# A Minibinder Against a DUF86 Protein, Step by Step

## The starting interface

The starting design is a helical minibinder of 68 residues that lays its third helix against a DUF86 domain-containing protein from Betaproteobacteria.

Target sequence: MNPGPEADRVLLAHMRECLDRIREYTNADRARFDTSRLVQDAVIRNLQTLAESSQRLSSEIKGTEPQTPWRELAGFRNVIVHGYLGVDLGAVWLVVEKDLPPLAEAVNRMTTRLDAQG

Starting binder: PSPPARRAIGRVRRLIARYSRAVREGSPELPAIRRAIIRVIEAMESEQATAFRLRRLMIFGLIFAAQQ

In silico complex, binder last:
């Protein structure tokens, strides 16, 4: 059984990696996202993994960032995009552009808080 | 949710229903409906959790509509 702070540290690192990968793959370039199936698939996979990791965070650490929409983020676990071409890529891009930067800042603050606790 | 957030959620749900009908009927309205949903979301950007919820609702709703 992993204790809360140590498990949270690992989960936050995983979330950071997903966020970093999405940022790197998209490079703030809507046209790149729109025209590359590889980038689209990678972004969607990392969003699902990010959501799964966020669901596993302790209530305690999530409580330190009450402005973060944890419930809405967890809902991304339920997006089924494999094998279907019906995904609204414009809406996915808006999540990347608008929702992920504030989340990345929250993840950084949470990590700093755990580091300060030793 | 706040009264403005409740109204926005209702509006987006109605627009998604309209999108589904437009798909079934072969209507040329799909881009206009999508733009209307985006405008509702833009009006809610000051409520980050609501805006995120609306974007997720759009993704799920339009995936479902495309499968009909």
């Amino acid at each position: 059984m992993n204790p809360g702070p140590e498990a949270d540290r690992v989960l936050l690192a995983h979330m950071r990696e997903c966020l970093d990968r999405i940022r790197e793959y998209t490079n703030a370039d809507r046209a790149r996202f729109d025209t590359s199936r590889l980038v689209q698939d990678a972004v969607i996979r990392n969003l699902q993994t990010l959501a799964e990791s966020s669901q596993r965070l302790s209530s305690e650490i999530k409580g330190t960032e009450p402005q973060t929409p944890w419930r809405e983020l967890a809902g991304f676990r339920n997006v089924i995009v494999h094998g279907y071409l019906g995904v609204d890529l414009g809406a996915v891009w808006l999540v990347v552009e608008k929702d992920l930067p504030p989340l990345a800042e929250a993840v950084n603050r949470m990590t700093t808080r755990l580091d300060a606790q030793g | 949710p706040s009264p403005p957030a409740r109204r926005a959620i209702g509006r987006v749900r109605r627009l998604i229903a309209r999108y589904s009908r437009a798909v079934r009927e072969g209507s040329p309205e799909l881009p206009a409906i999508r733009r209307a949903i985006i405008r509702v979301i833009e009006a809610m950007e000051s409520e980050q959790a609501t805006a995120f919820r609306l974007r997720r609702l759009m993704i799920f709703g339009l995936i479902f509509a495309a499968q009909q």

Every structure and effect described here comes from computer prediction, not measurement.

The binder's Phe52 sits among target Pro69, Glu72, Leu73, Phe76, Val95 and Asp99. Binder Arg55 lies along target Leu94, Val95 and Lys98 and forms a salt bridge with Asp99. Further along the helix, Met58, Ile59, Phe60, Leu62 and Ile63 present a hydrophobic face. From the binder's second helix, Arg34 pairs with target Asp88, and Ile38 rests on target Leu94.

Each step mutates the binder and is compared with the baseline, the best design so far.

## The middle and far end of helix 3

Step 1. What happens to predicted binding if we change Ile59 to Ala?

Result: It improves, and Ala59 joins the baseline. Isoleucine touches target Phe76, Ala91 and Val92. Alanine gives up that packing, but its backbone forms a hydrogen bond with the backbone of target Asp88. The smaller side chain probably lets the helix settle closer to the target's loop.

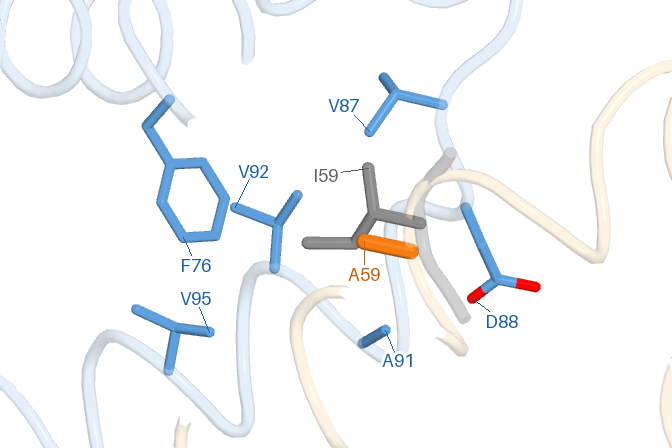
Ile59 to Ala near target Phe76, Asp88, Ala91 and Val92, with the old side chain gray, the new one orange and target residues blue. These views use one predicted model apiece and draw its polar contacts as dashes; the discussion ignores those that don't recur across predictions.

Step 2. Does Arg55 to Tyr disrupt the modelled association?

Result: Yes, severely, and the baseline stays. Arginine offers a long stem to target Leu94 and Val95 and a positive tip to Asp99. With tyrosine, the binder cannot be placed reliably, perhaps because a neutral ring cannot do both jobs.

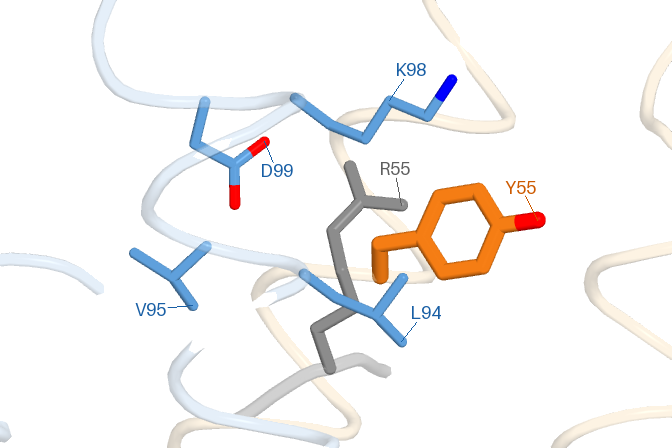
Arg55 to Tyr beside target Leu94, Val95, Lys98 and Asp99.

Step 3. Would Ile63 to Leu help or hurt the predicted interaction?

Result: It hurts, so it is dropped. Both isomers lean on target Gly86 and Val87. Elsewhere, binder Ala59 gains contact with target Ala91, while binder Arg56 loses its packing against target Glu72. These small shifts do not clearly explain the loss.

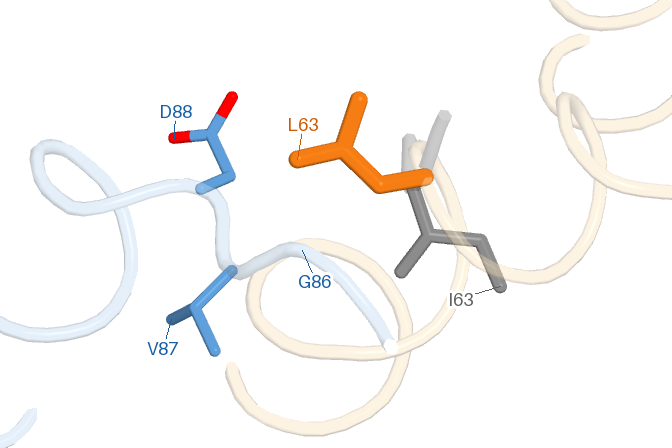
Ile63 to Leu beside target Gly86, Val87 and Asp88.

Step 4. How does computed binding respond to Arg34 to Ala together with Arg56 to Lys?

Result: It gets much weaker, and neither mutation is kept. In the baseline, Arg34 pairs with target Asp88, while Arg56 hydrogen-bonds to the backbone of target Glu72 and lies over Gly75 and Phe76. Alanine cannot form a salt bridge, and lysine has fewer hydrogen-bonding options than arginine. No dependable complex emerges, and either mutation could be responsible.

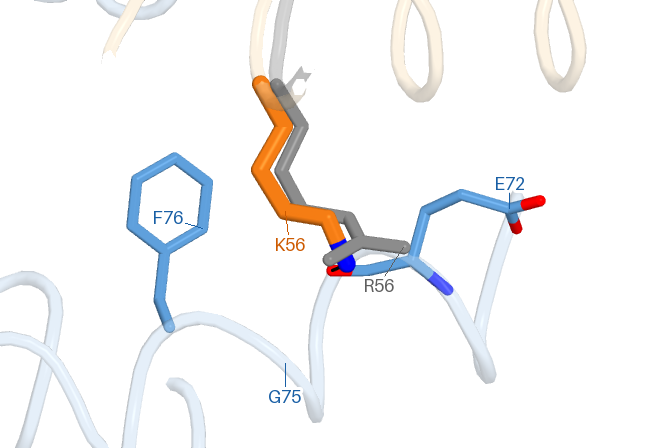
Arg56 to Lys near target Glu72, Gly75 and Phe76.

## Across the target's helices

Step 5. Is Arg53 to Ser predicted to disrupt association?

Result: No, it is roughly unaffected, and the baseline stays. Serine removes a positive charge near target Arg71 and still touches Glu72, which suggests that the like charges cost little.

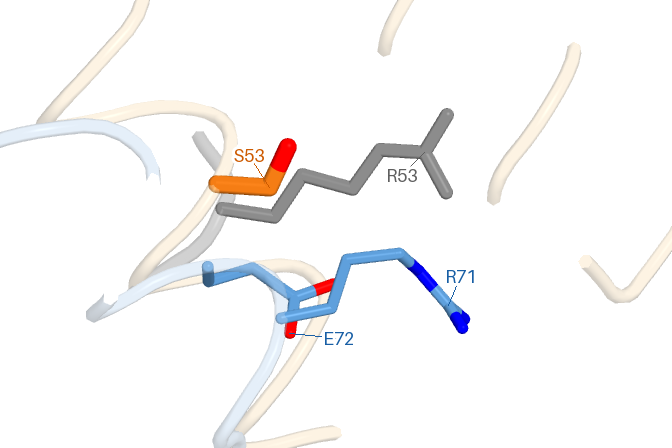
Arg53 to Ser next to target Arg71 and Glu72.

Step 6. Would Met58 to Ile help or hurt the modelled interaction?

Result: It hurts badly, so Met58 remains. Methionine rests on target Ala91, whereas the variant has no trustworthy placement. Isoleucine branches close to the backbone and may fit poorly where a flexible, unbranched chain lies comfortably.

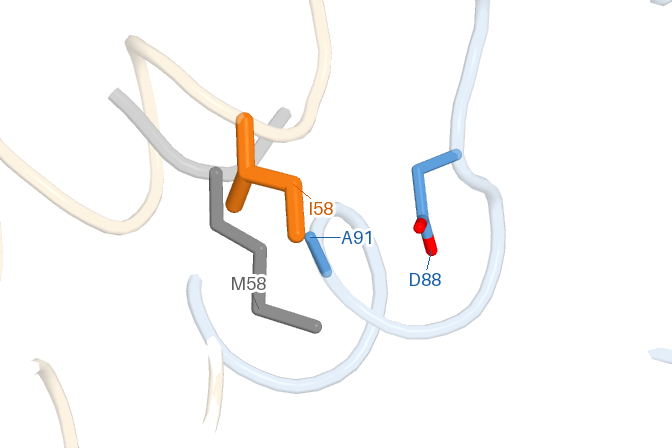
Met58 to Ile near target Asp88 and Ala91.

Step 7. What happens to predicted binding with Glu45 to Gln and Phe52 to Ile?

Result: It weakens, and both are dropped. Position 45, in a binder loop, loses its faint contact with target Lys98. Ile52 still meets target Pro69, Glu72, Leu73 and Asp99 but no longer reaches Phe76 or Val95. A less well filled pocket is a plausible cause, though the loop mutation may contribute.

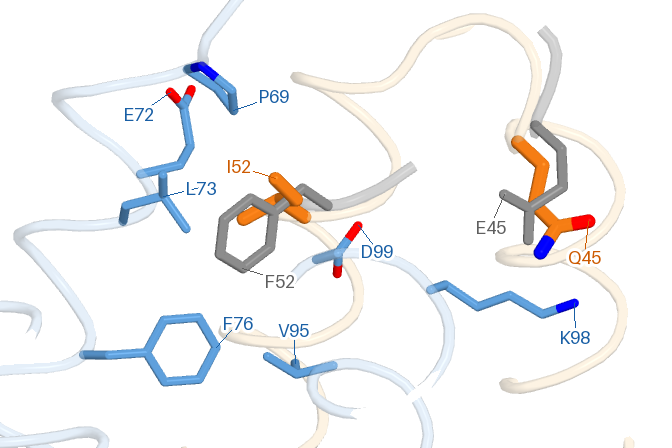
Phe52 to Ile and Glu45 to Gln, with target Pro69, Phe76, Val95 and Lys98.

Step 8. Does Arg53 to His disrupt the computed association?

Result: No, it is about the same, and Arg53 stays. Like serine, histidine keeps the contact with target Glu72 and removes the like-charge pairing with Arg71. This position appears tolerant.

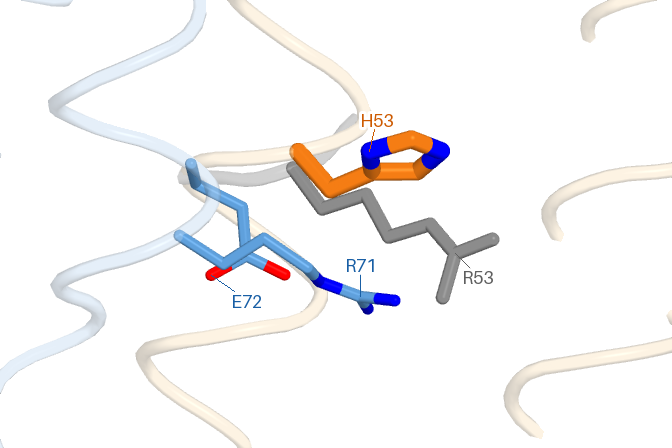
Arg53 to His next to target Arg71 and Glu72.

Step 9. Would Phe52 to Tyr with Leu62 to Lys help or hurt the predicted interaction?

Result: The pair hurts greatly and is discarded. Tyr52 keeps most of the pocket contacts but loses target Val95. Position 62 trades a glancing contact with target Asp88 for packing against Gly86. Binder Ala59 and Phe60 gain contacts, while Arg56 loses packing against target Glu72. Burying a hydroxyl may be costly, but its effect cannot be separated from the lysine's.

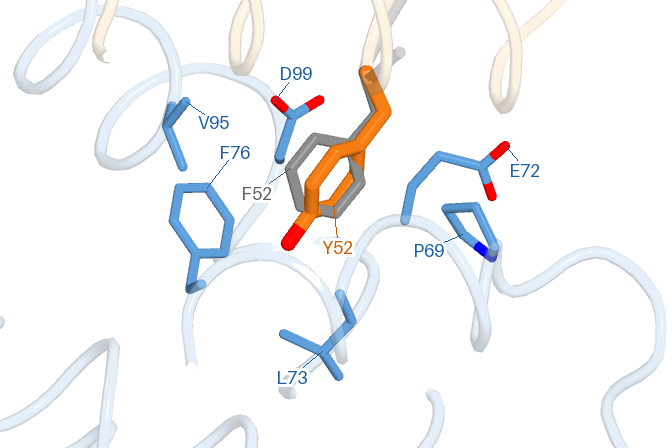
Phe52 to Tyr among target Pro69, Leu73, Phe76 and Val95.

## Charged residues at the interface

Step 10. What does Glu45 to Met do to modelled binding?

Result: Binding is predicted to be much weaker, so Glu45 stays. The slight contact with target Lys98 disappears, while binder Ala59 and Phe60 pick up target Ala91 and Val87, respectively. Lost charge attraction may matter, but the contacts do not explain so large a drop.

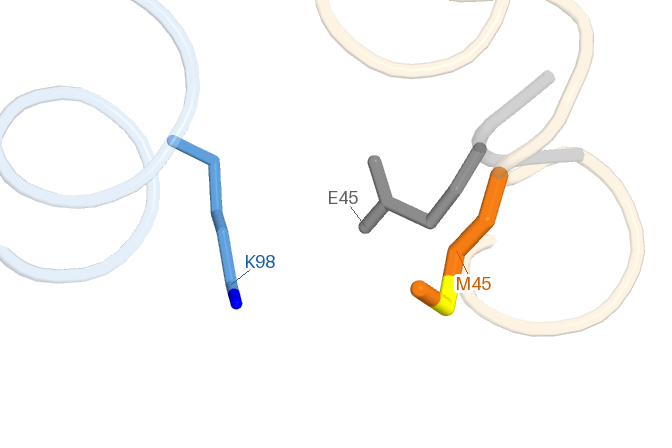
Glu45 to Met near target Lys98.

Step 11. Does Arg55 to Phe disrupt the predicted association?

Result: Yes, strongly, and it is rejected. No reliable arrangement is found. Phenylalanine could in principle suit target Leu94 and Val95, but like tyrosine it cannot form the salt bridge with Asp99. Hydrophobic bulk alone seems insufficient.

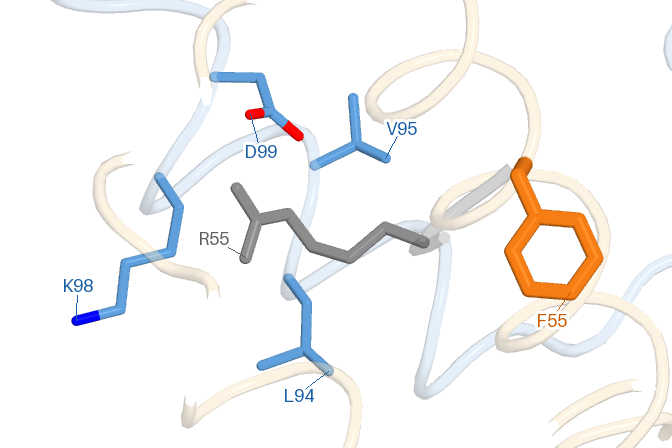
Arg55 to Phe, overlaid on the baseline's pose, with target Leu94, Val95, Lys98 and Asp99.

Step 12. Would Arg56 to Glu help or hurt the computed interaction?

Result: It hurts severely, and the baseline stands. Arginine lies against target Glu72, Gly75 and Phe76, but the variant's placement is uncertain. A negative charge here may be repelled by Glu72.

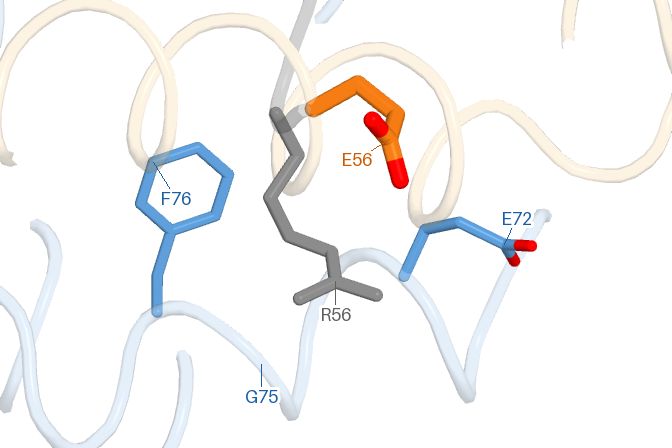
Arg56 to Glu, overlaid on the baseline's pose, with target Glu72, Gly75 and Phe76.

## The target loop from Leu85 to Asp88

Step 13. What happens to predicted binding if we go with Ile63 to Gly?

Result: It improves greatly, and Gly63 joins Ala59 in the baseline. Isoleucine presses on target Gly86 and Val87, whereas glycine only skims Leu85 through Asp88. Binder Gln48 now reaches target Pro69, and binder Phe60 reaches target Val87. Glycine usually destabilizes a helix, but here the extra room probably lets the whole helix seat better.

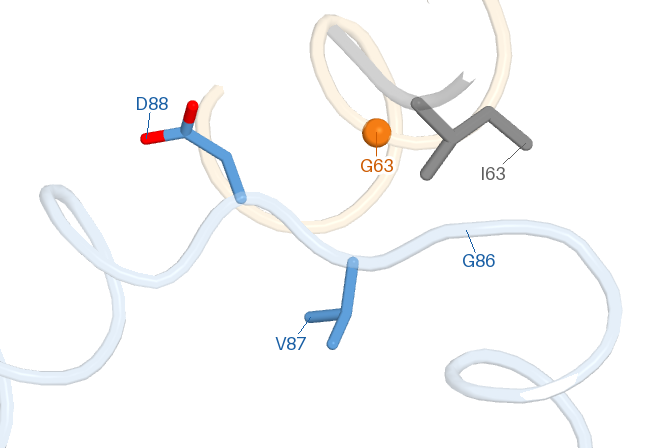
Ile63 to Gly beside target Gly86, Val87 and Asp88.

Step 14. Do Arg34 to His and Glu45 to Asp disrupt the modelled association?

Result: Yes, severely, and neither is kept. The variant has no dependable pose. Histidine, shorter and mostly neutral, is unlikely to preserve the salt bridge with target Asp88. Glu45 has no consistent target contact in this baseline, but shortening it could still contribute.

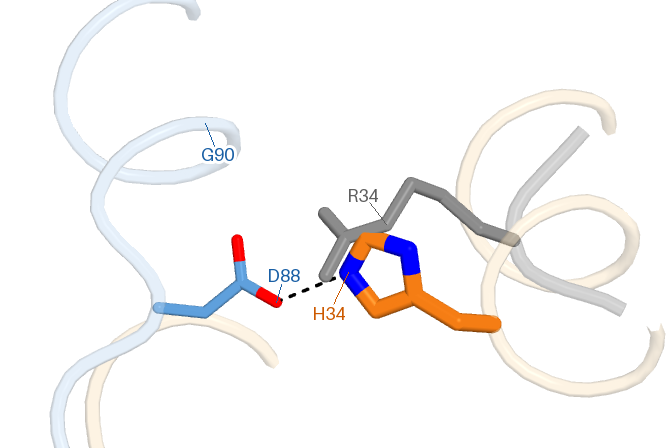
Arg34 to His near target Asp88 and Gly90.

## The surface around target Phe76 and Val95

Step 15. Would Arg55 to Gln help or hurt the predicted interaction?

Result: It hurts badly, so Arg55 remains. Again the binder cannot be positioned with confidence. Glutamine is flexible and polar but, like both aromatic replacements, uncharged, which points to the salt bridge with target Asp99 as the missing feature.

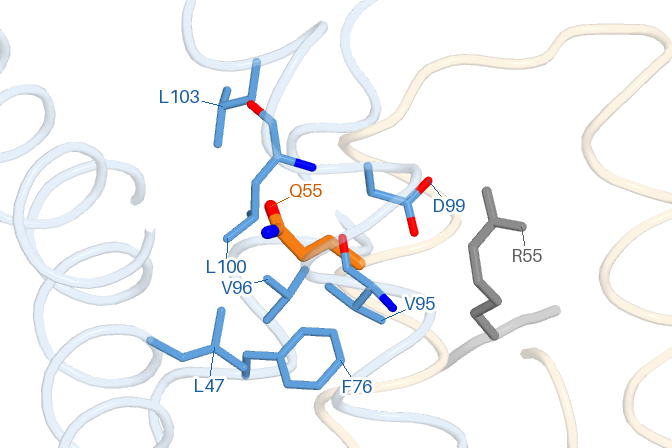
Arg55 to Gln, overlaid on the baseline's pose, with target Phe76, Val95 and Asp99.

Step 16. How does computed binding respond to Phe52 to Tyr with Gln67 to Met?

Result: It gets much weaker, and both are dropped. Tyr52 keeps the same pocket neighbors, Met67 touches target Leu85 and Gly86 as glutamine does, and binder Ala49 gains target Pro69. The contacts leave the loss unexplained. Both Tyr52 variants fare poorly, which casts suspicion on the hydroxyl, but neither isolates it.

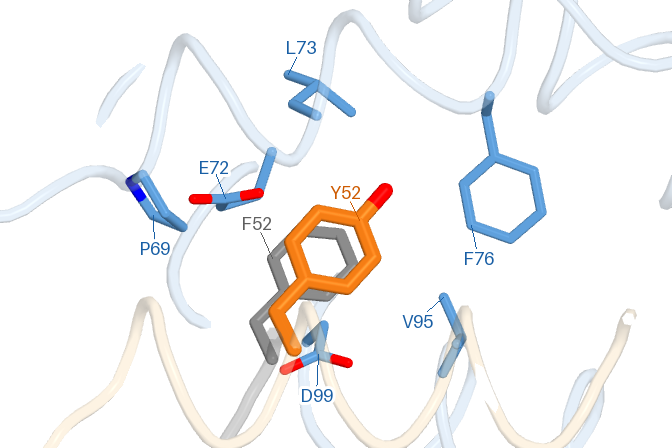
Phe52 to Tyr among target Pro69, Leu73, Phe76 and Val95.

Step 17. Do Arg56 to Thr and Phe60 to Glu disrupt the predicted association?

Result: No, they promote it, and both enter the baseline. Arg56, by now salt-bridged to target Glu72, gives way to a threonine resting on target Phe76 and Val79. Phe60 touches target Phe76, Val79, His82 and Val87, while Glu60 keeps only Val79. Binder Ala49 takes over from Arg53 against target Glu72. Less bulk may allow a better fit, but neither mutation can be credited alone.

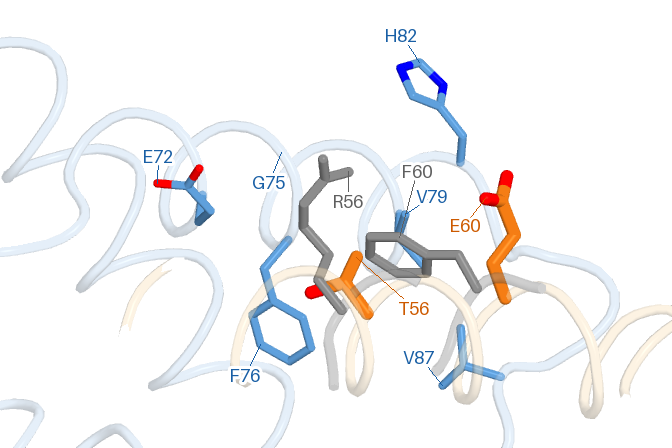
Arg56 to Thr and Phe60 to Glu, with target Glu72, Phe76, Val79, His82 and Val87.

## The whole interface

The best design carries Ile59 to Ala, Ile63 to Gly, Arg56 to Thr and Phe60 to Glu. It is predicted to bind far better than the start, with a confidently modelled interface.

Final binder: PSPPARRAIGRVRRLIARYSRAVREGSPELPAIRRAIIRVIEAMESEQATAFRLRTLMAEGLGFAAQQ

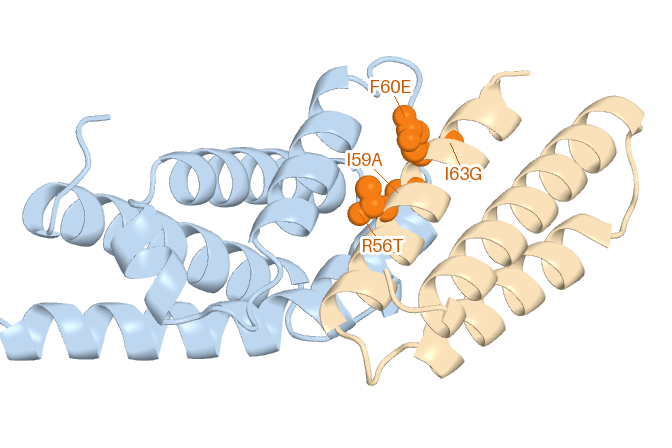
The final complex, with the target pale blue, the binder pale orange and side chains that differ from the start as orange spheres.

The predictions favor a binder anchored by Phe52 in the pocket around target Leu73, Phe76 and Val95, and by Arg55 paired with target Asp99. They also favor flexible Met58 against target Ala91 and, for less clear reasons, glutamate at binder position 45. Arg34 opposite target Asp88 seems worth keeping, although it, like Phe52, is only mutated in pairs.

Near the target's Leu85 to Asp88 loop, the predictions favor small binder residues: alanine at 59 and glycine at 63. Thr56 and Glu60 are favored together, and position 53 accepts serine or histidine. The choices to avoid are a neutral residue at 55, glutamate at 56, isoleucine at 58, bulky side chains at 59 and 63 and, more tentatively, tyrosine or isoleucine at 52.